The target was a MafI family immunity protein from Cyanophyceae, or possibly one domain of it. Its site was largely helical, mixing acidic side chains with aromatic and aliphatic ones. The binder was a nanobody, numbered sequentially along its chain. All structures and binding outcomes here were computational predictions, not experimental measurements.

Target: MIDSKSVVDALNSALLSVCESLTESQIATIKEYIYVGEWGLALETLCSFLYEEDVNISHKSYKLIEQAGERLTIDNNTWKILESQIKV

Starting nanobody: QVQLQESGGGLVQAGESLRLSCAASGGISSVVGMGWFRQAPGKEREFVASIKVKKGKSYAMDFVKGRFTISRDNSKNTLYLQMNSLKPEDTAVYYCAAIIIVRYGTGRRLDFYWGQGTQVTVSS

The predicted pose of the binder on its target:
Amino acid sequence: MIDSKSVVDALNSALLSVCESLTESQIATIKEYIYVGEWGLALETLCSFLYEEDVNISHKSYKLIEQAGERLTIDNNTWKILESQIKV
Amino acid sequence: QVQLQESGGGLVQAGESLRLSCAASGGISSVVGMGWFRQAPGKEREFVASIKVKKGKSYAMDFVKGRFTISRDNSKNTLYLQMNSLKPEDTAVYYCAAIIIVRYGTGRRLDFYWGQGTQVTVSS
């Protein structure tokens, strides 16, 4: 069972942790998907934006993204490539 | 559709080297990244190394850094993984992956195309 509050909290935390590296349009897109309950698409879109923009992310941000993906039970290929973008 | 063909796997002893190759054909213009993943029996597939096609920026995970080098021959659309100082822990099926971006409305996702895998076995 997916706990909607837990998933929304994880997605918002992940987005907040990286939003300085995203455009306002990108942030708005992800927030809208979270709001309307398209949580899988929210995470997939967030990860695609981070990959496309070569955003350096913290280990904490990666773990927040991973937690959201695990709670959504989606394919871990959605975020796993972002390990390559973790700031040392 | 992009198609991937891996080669270069085999049985080697600890401390030896292998070079894996991955030839890409078909929908190559849509590929934004390529990489190597590996999967040992009973474990999840794990990321090893990647390269971005447009910028050529490469990365390898810490557990292989200094031992594995990823590279790409743009003229042949071939990805390589040079694996030096191999350890028994490196034993796995190694998969080449091509990464594309699929757009869906205002959203998007990363899509992965996989080769068939090539077995690397490192004996002690």
């Amino acid at each position: 069972m997916i706990d909607s509050k837990s998933v929304v909290d994880a997605l918002n935390s992940a987005l907040l942790s990286v939003c300085e590296s995203l455009t306002e349009s990108q942030i708005a897109t992800i927030k809208e998907y979270i709001y309307v309950g398209e949580w899988g698409l929210a995470l997939e879109t967030l990860c695609s934006f981070l990959y496309e923009e070569d955003v350096n992310i913290s280990h904490k941000s990666y773990k927040l993204i991973e937690q959201a993906g695990e709670r959504l039970t989606i394919d871990n290929n959605t975020w796993k490539i972002l390990e390559s973008q973790i700031k040392v | 559709q992009v198609q991937l063909q891996e080669s270069g796997g085999g049985l080697v002893q600890a401390g030896e080297s292998l070079r894996l190759s991955c030839a890409a054909s078909g929908g190559i213009s849509s590929v934004v990244g390529m990489g190597w993943f590996r999967q040992a029996p009973g474990k999840e597939r794990e990321f090893v190394a990647s390269i971005k096609v447009k910028k050529g920026k490469s990365y390898a995970m810490d557990f292989v850094k200094g031992r594995f080098t990823i590279s790409r021959d743009n003229s042949k659309n071939t990805l390589y993984l040079q694996m030096n100082s191999l350890k028994p822990e490196d034993t796995a099926v190694y998969y080449c992956a091509a990464i594309i971006i699929v757009r869906y409305g205002t959203g998007r996702r990363l899509d992965f195309y996989w080769g068939q895998g090539t077995q690397v076995t490192v004996s002690s």

At the start, CDR3 lay along the target's helix from E44 to E52 and reached its N77 and I81. CDR2 lysines paired with target D54, while framework residues helped cover the stretch from N77 to S84. Each trial changed the running best, initially this design, and was compared with it.

## Trial 1

G33T with K57R was disfavored by the calculation. In CDR1, T33 hydrogen-bonded to target Y51, which glycine had only grazed, and in CDR2, R57 gained a salt bridge to target D54. However, binder I99 lost Y51, so the threonine may have crowded an existing contact.

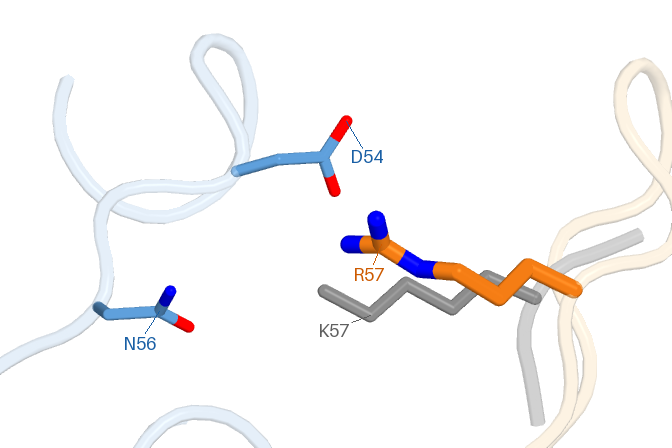
K57R beside target D54 and N56, with the old side chain gray, the new one orange and target residues blue. In every panel, a dashed line is a polar contact in that particular model; only those that persist from model to model count as bonds in the text.

## Trial 2

K52Y with I99K was predicted to diminish binding sharply, and no reliable complex emerged. K52 in CDR2 had engaged target Y51, D54 and Q85, while I99 in CDR3 had rested against target Y51 and I81. Losing the salt bridge or putting charge into a hydrophobic contact could each have been costly.

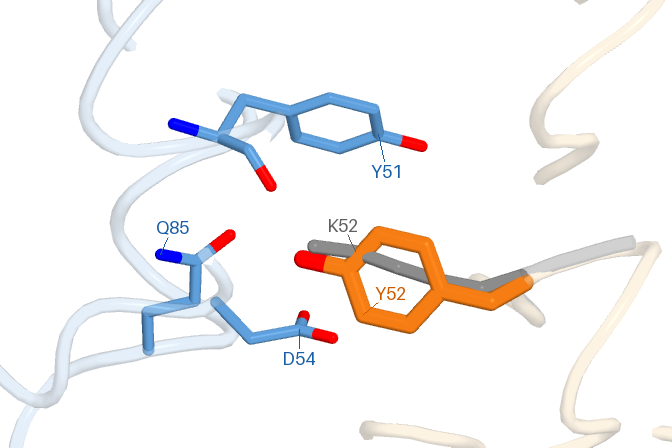
K52Y laid onto the earlier design's pose, near target Y51, D54 and Q85.

## Trial 3

The CDR3 pair I101V and L110S badly underperformed in silico. I101 had touched target E52, and L110 had lain against target S48 and Y51. Both replacements offered less nonpolar surface, perhaps explaining why the binder could not be placed with confidence.

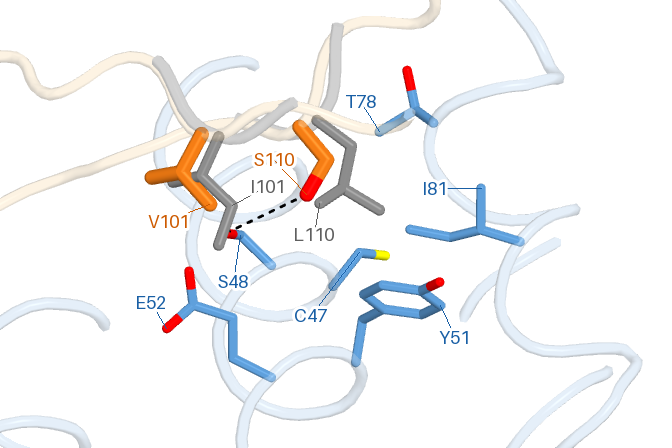
L110S and I101V with target S48, Y51 and E52.

## Trial 4

V32R was predicted to be tolerated, with no real gain. Valine had only brushed target Y51, whereas arginine formed a salt bridge with target E52. Binder K52 and R108 lost packing against target D54 and S48, respectively, possibly cancelling the benefit. The change was not kept.

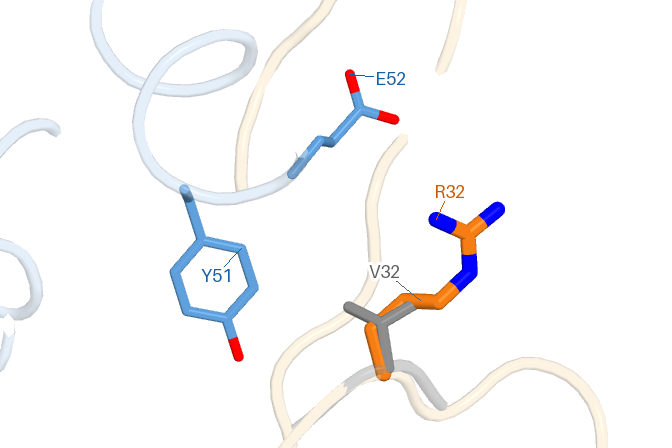
V32R near target Y51 and E52.

## Trial 5

For I99L with G107L, the predicted effect was strongly negative, leaving no dependable pose. I99 had fitted against target Y51 and I81, and the G107 backbone had hydrogen-bonded to target Y33. Different branching at 99 or lost glycine flexibility might have unsettled CDR3.

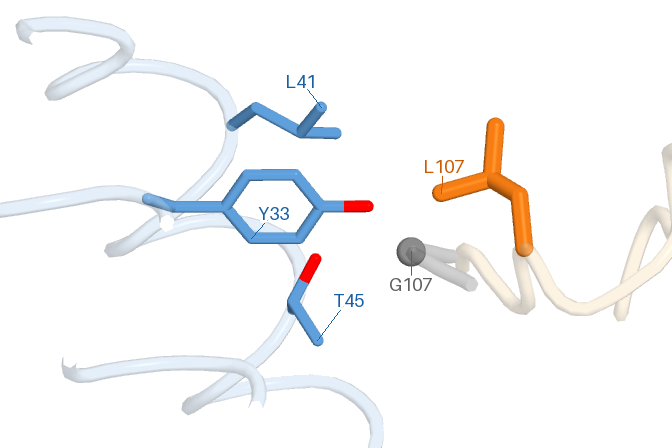
G107L laid onto the earlier design's pose, near target Y33, L41 and T45.

## Trial 6

K55S with S58P, both in CDR2, made little difference to the calculation and was not retained. Serine gave up the lysine's salt bridge to target D54, and position 58 had no lasting target contact before or after.

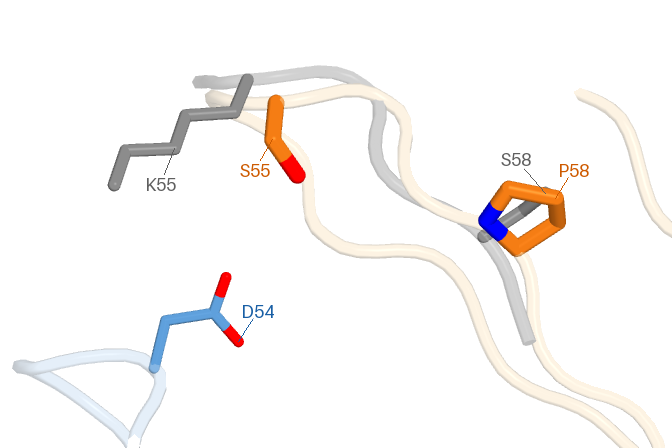
K55S and S58P with target D54.

## Trial 7

R108L alone was heavily disfavored by the calculation. This CDR3 position kept its backbone hydrogen bonds to target T45 and its packing against S48 and F49, but lost the salt bridge and packing with E52. New backbone bonds from binder R109 and L110 to target S48 did not compensate, suggesting that charge pairing with E52 mattered.

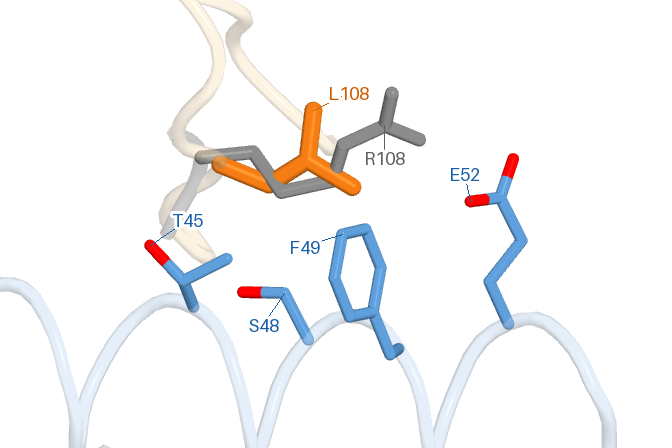
R108L among target T45, S48, F49 and E52.

## Trial 8

K55T was predicted to be neutral and was left behind. Like serine, threonine abandoned the salt bridge to target D54, so that pairing appeared dispensable.

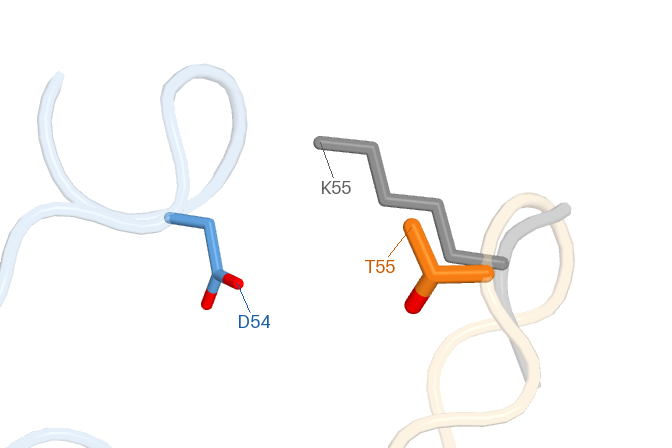
K55T beside target D54.

## Trial 9

Combining R108L with F112S was predicted to be very damaging, and no trustworthy arrangement was found. Besides removing the arginine paired with target E52, it took away the CDR3 ring lying against target N77 and I81. R108L had already fared poorly alone, so the serine's share was unclear.

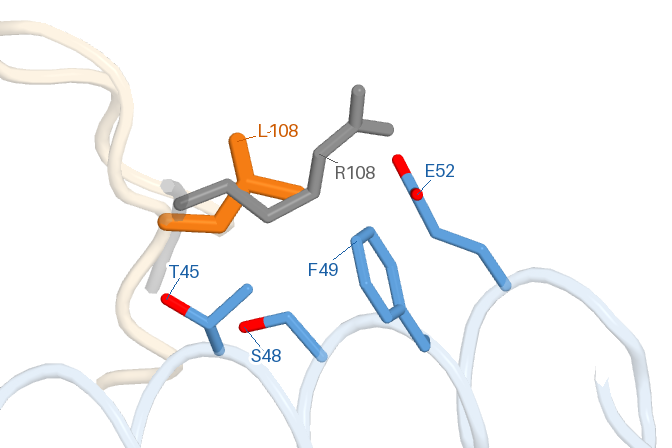
R108L with target T45, S48, F49 and E52.

## Trial 10

I99F with L110P underperformed in silico by a wide margin. Both positions lost target Y51: F99 retained only I81, while P110 left S48 and touched E44. Binder F47 also came away from target I81 and S84. A bulkier ring and a constrained backbone probably disturbed the fit.

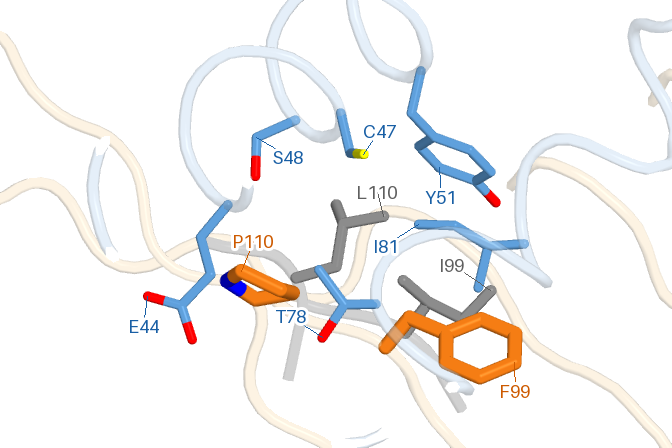
L110P and I99F with target E44, S48, Y51 and I81.

## Trial 11

The calculation strongly disfavored R108F with R109K and could not settle on a complex. Phenylalanine could not reproduce the salt bridge to target E52, while lysine kept the charge of R109, which had leaned against target E44. The former seemed the likelier cause, though it was not isolated.

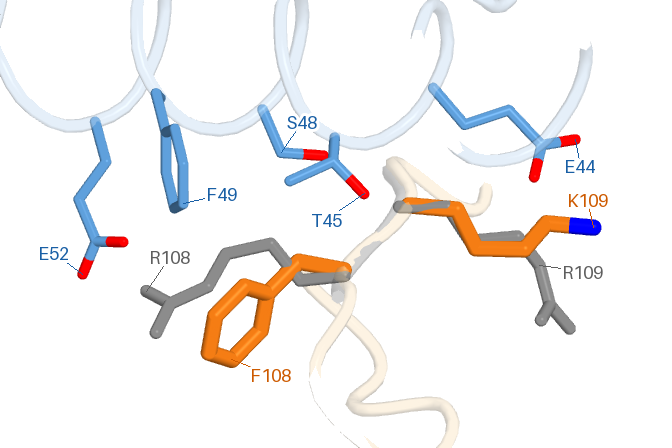
R108F and R109K with target E44, T45, S48, F49 and E52.

## Trial 12

G33A with K55D was predicted to diminish binding. Alanine pressed against target Y51, and binder I99 lost that contact, as it had with T33. Aspartate replaced a salt bridge with possible repulsion from target D54, and binder K52 lost its hydrogen bond to target Q85. Either change could have been responsible.

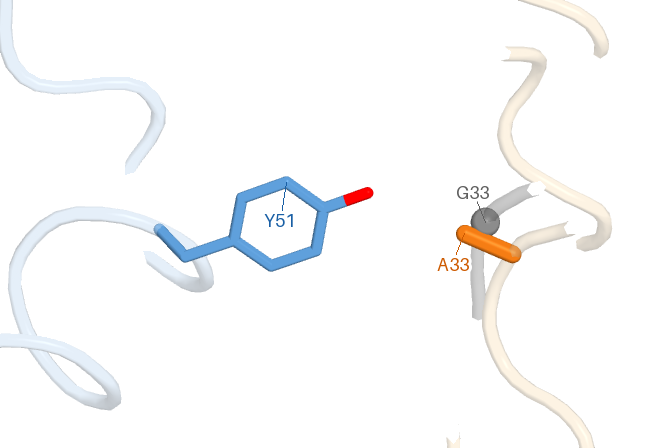
G33A beside target Y51.

## Trial 13

Y59H with R108V had a large negative predicted effect and gave no credible pose. Histidine shrank the CDR2 ring that had covered target S84, and valine again removed the charge facing target E52.

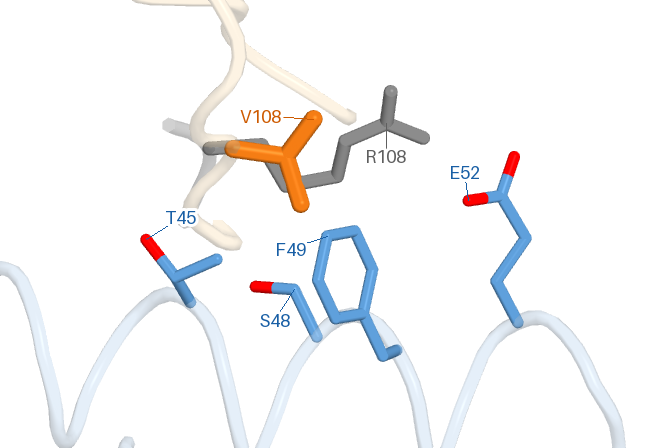
R108V with target T45, S48, F49 and E52.

## Trial 14

K52R with Y59F was predicted to boost binding and became the running best. Arginine preserved the lysine's hydrogen bonds to the target's Y51 backbone and Q85, along with its salt bridge to D54. Phenylalanine extended the ring's contact from target S84 to E83. Broader hydrogen-bonding reach or closer ring packing might have helped, but the changes were not tested separately.

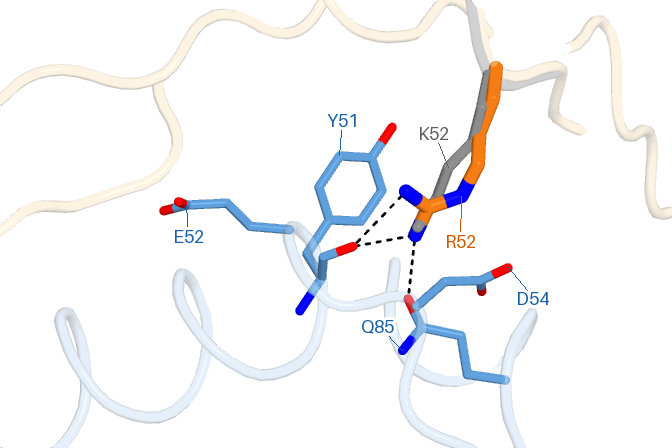
K52R among target Y51, E52, D54 and Q85.

## Trial 15

V32R with F112Y outperformed the running best in silico, and both changes were carried forward. R32 again paired with target E52, which binder R108 no longer lay against. Y112 gave up target I81 but stayed against N77 and hydrogen-bonded to its backbone. Since V32R had been neutral on the starting design, the tyrosine or the combination plausibly supplied the gain.

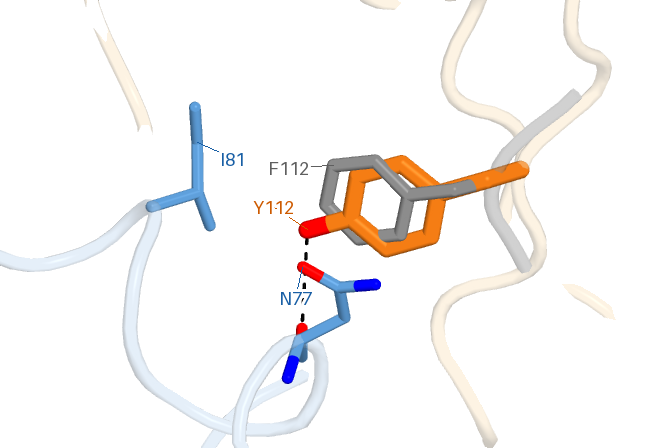
F112Y near target N77 and I81.

## Trial 16

F59T was disfavored by the calculation. Threonine still touched target S84 but lost E83, and binder F47 lost a recently gained contact with target K80. This stretch of helix seemed to suit a broad ring better.

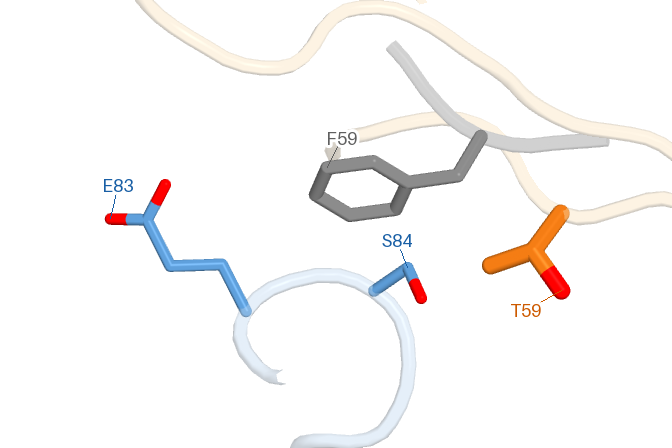
F59T beside target E83 and S84.

## Trial 17

F59R with I101L was predicted to be highly damaging. R59 left target E83, forming a salt bridge with D54 and a hydrogen bond with N56, while L101 still touched target E52. The contacts did not explain so large a drop, although the ring at 59 was again missing.

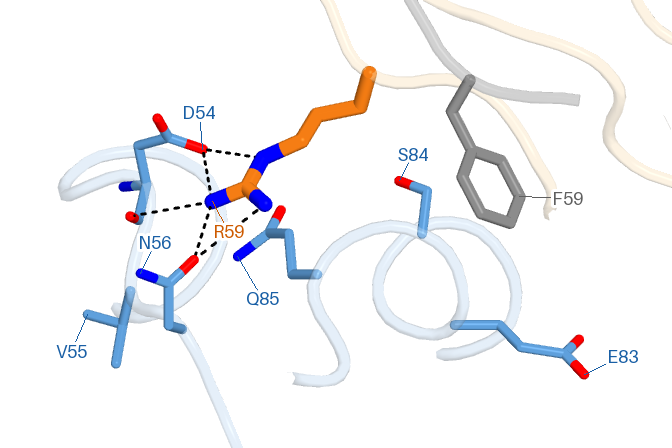
F59R with target D54, N56, E83, S84 and Q85.

## Trial 18

R108S was predicted to be advantageous and was kept as the running best. Serine retained the backbone bonds to target T45 and replaced packing against S48 and F49 with a hydrogen bond from its side chain to S48. Binder R103 gained a salt bridge to target E52, and binder T106 shifted from target Y33 to T29. Unlike in trial 7, the outgoing arginine no longer paired with E52, which R32 now served, probably freeing this position for a small polar residue.

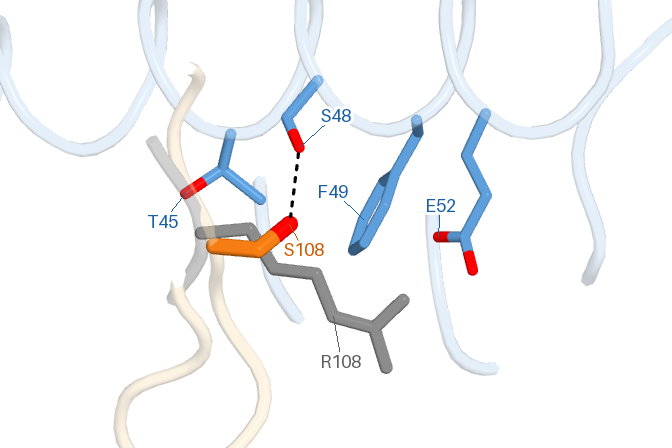
R108S among target T45, S48, F49 and E52.

## Trial 19

G107R with L110K greatly underperformed in silico. Where glycine had skimmed the surface, R107 formed a salt bridge with target E44 and touched L41, which binder Y104 lost. K110 kept target S48 and Y51 and reached I81 and the T78 backbone. Placing a charge among hydrophobic residues, or stiffening the loop, may have outweighed these additions.

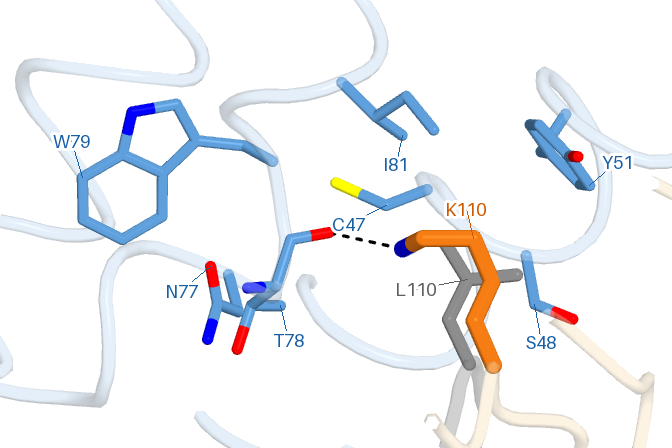
L110K with target S48, Y51, T78 and I81.

## The final design

The overall best came from trial 18 and carried V32R, K52R, Y59F, R108S and F112Y. Its interface was confidently modelled, and the calculation favored it far above the start.

Final nanobody: QVQLQESGGGLVQAGESLRLSCAASGGISSVRGMGWFRQAPGKEREFVASIRVKKGKSFAMDFVKGRFTISRDNSKNTLYLQMNSLKPEDTAVYYCAAIIIVRYGTGSRLDYYWGQGTQVTVSS

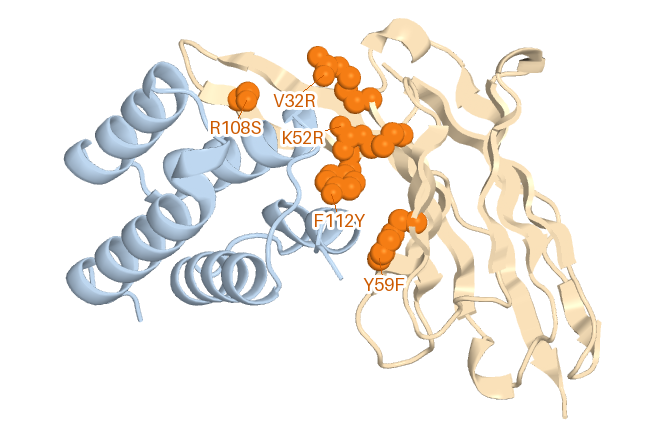
The final complex, with the target pale blue, the binder pale orange and side chains differing from the start as orange spheres.

The predictions favored positive charge facing the target's acidic residues: binder R32 and R103 at E52, and R52 at D54, where K55 was expendable. Around target Y51 and I81, they favored keeping binder I99 and L110 aliphatic and G33 small, though these positions were only varied in pairs. The preferred design put rings against the helical surface, with binder F59 at target E83 and S84 and Y112 at target N77. Binder position 108 held target T45 through its backbone and suited serine once another arginine covered E52.

The patterns to avoid, by these predictions, were leaving target E52 without a positive partner, putting lysine into the hydrophobic contacts, enlarging binder G107 and losing the ring at 59, with only the first and last supported by single changes. Extra salt bridges did not ensure better predicted binding when existing packing was lost.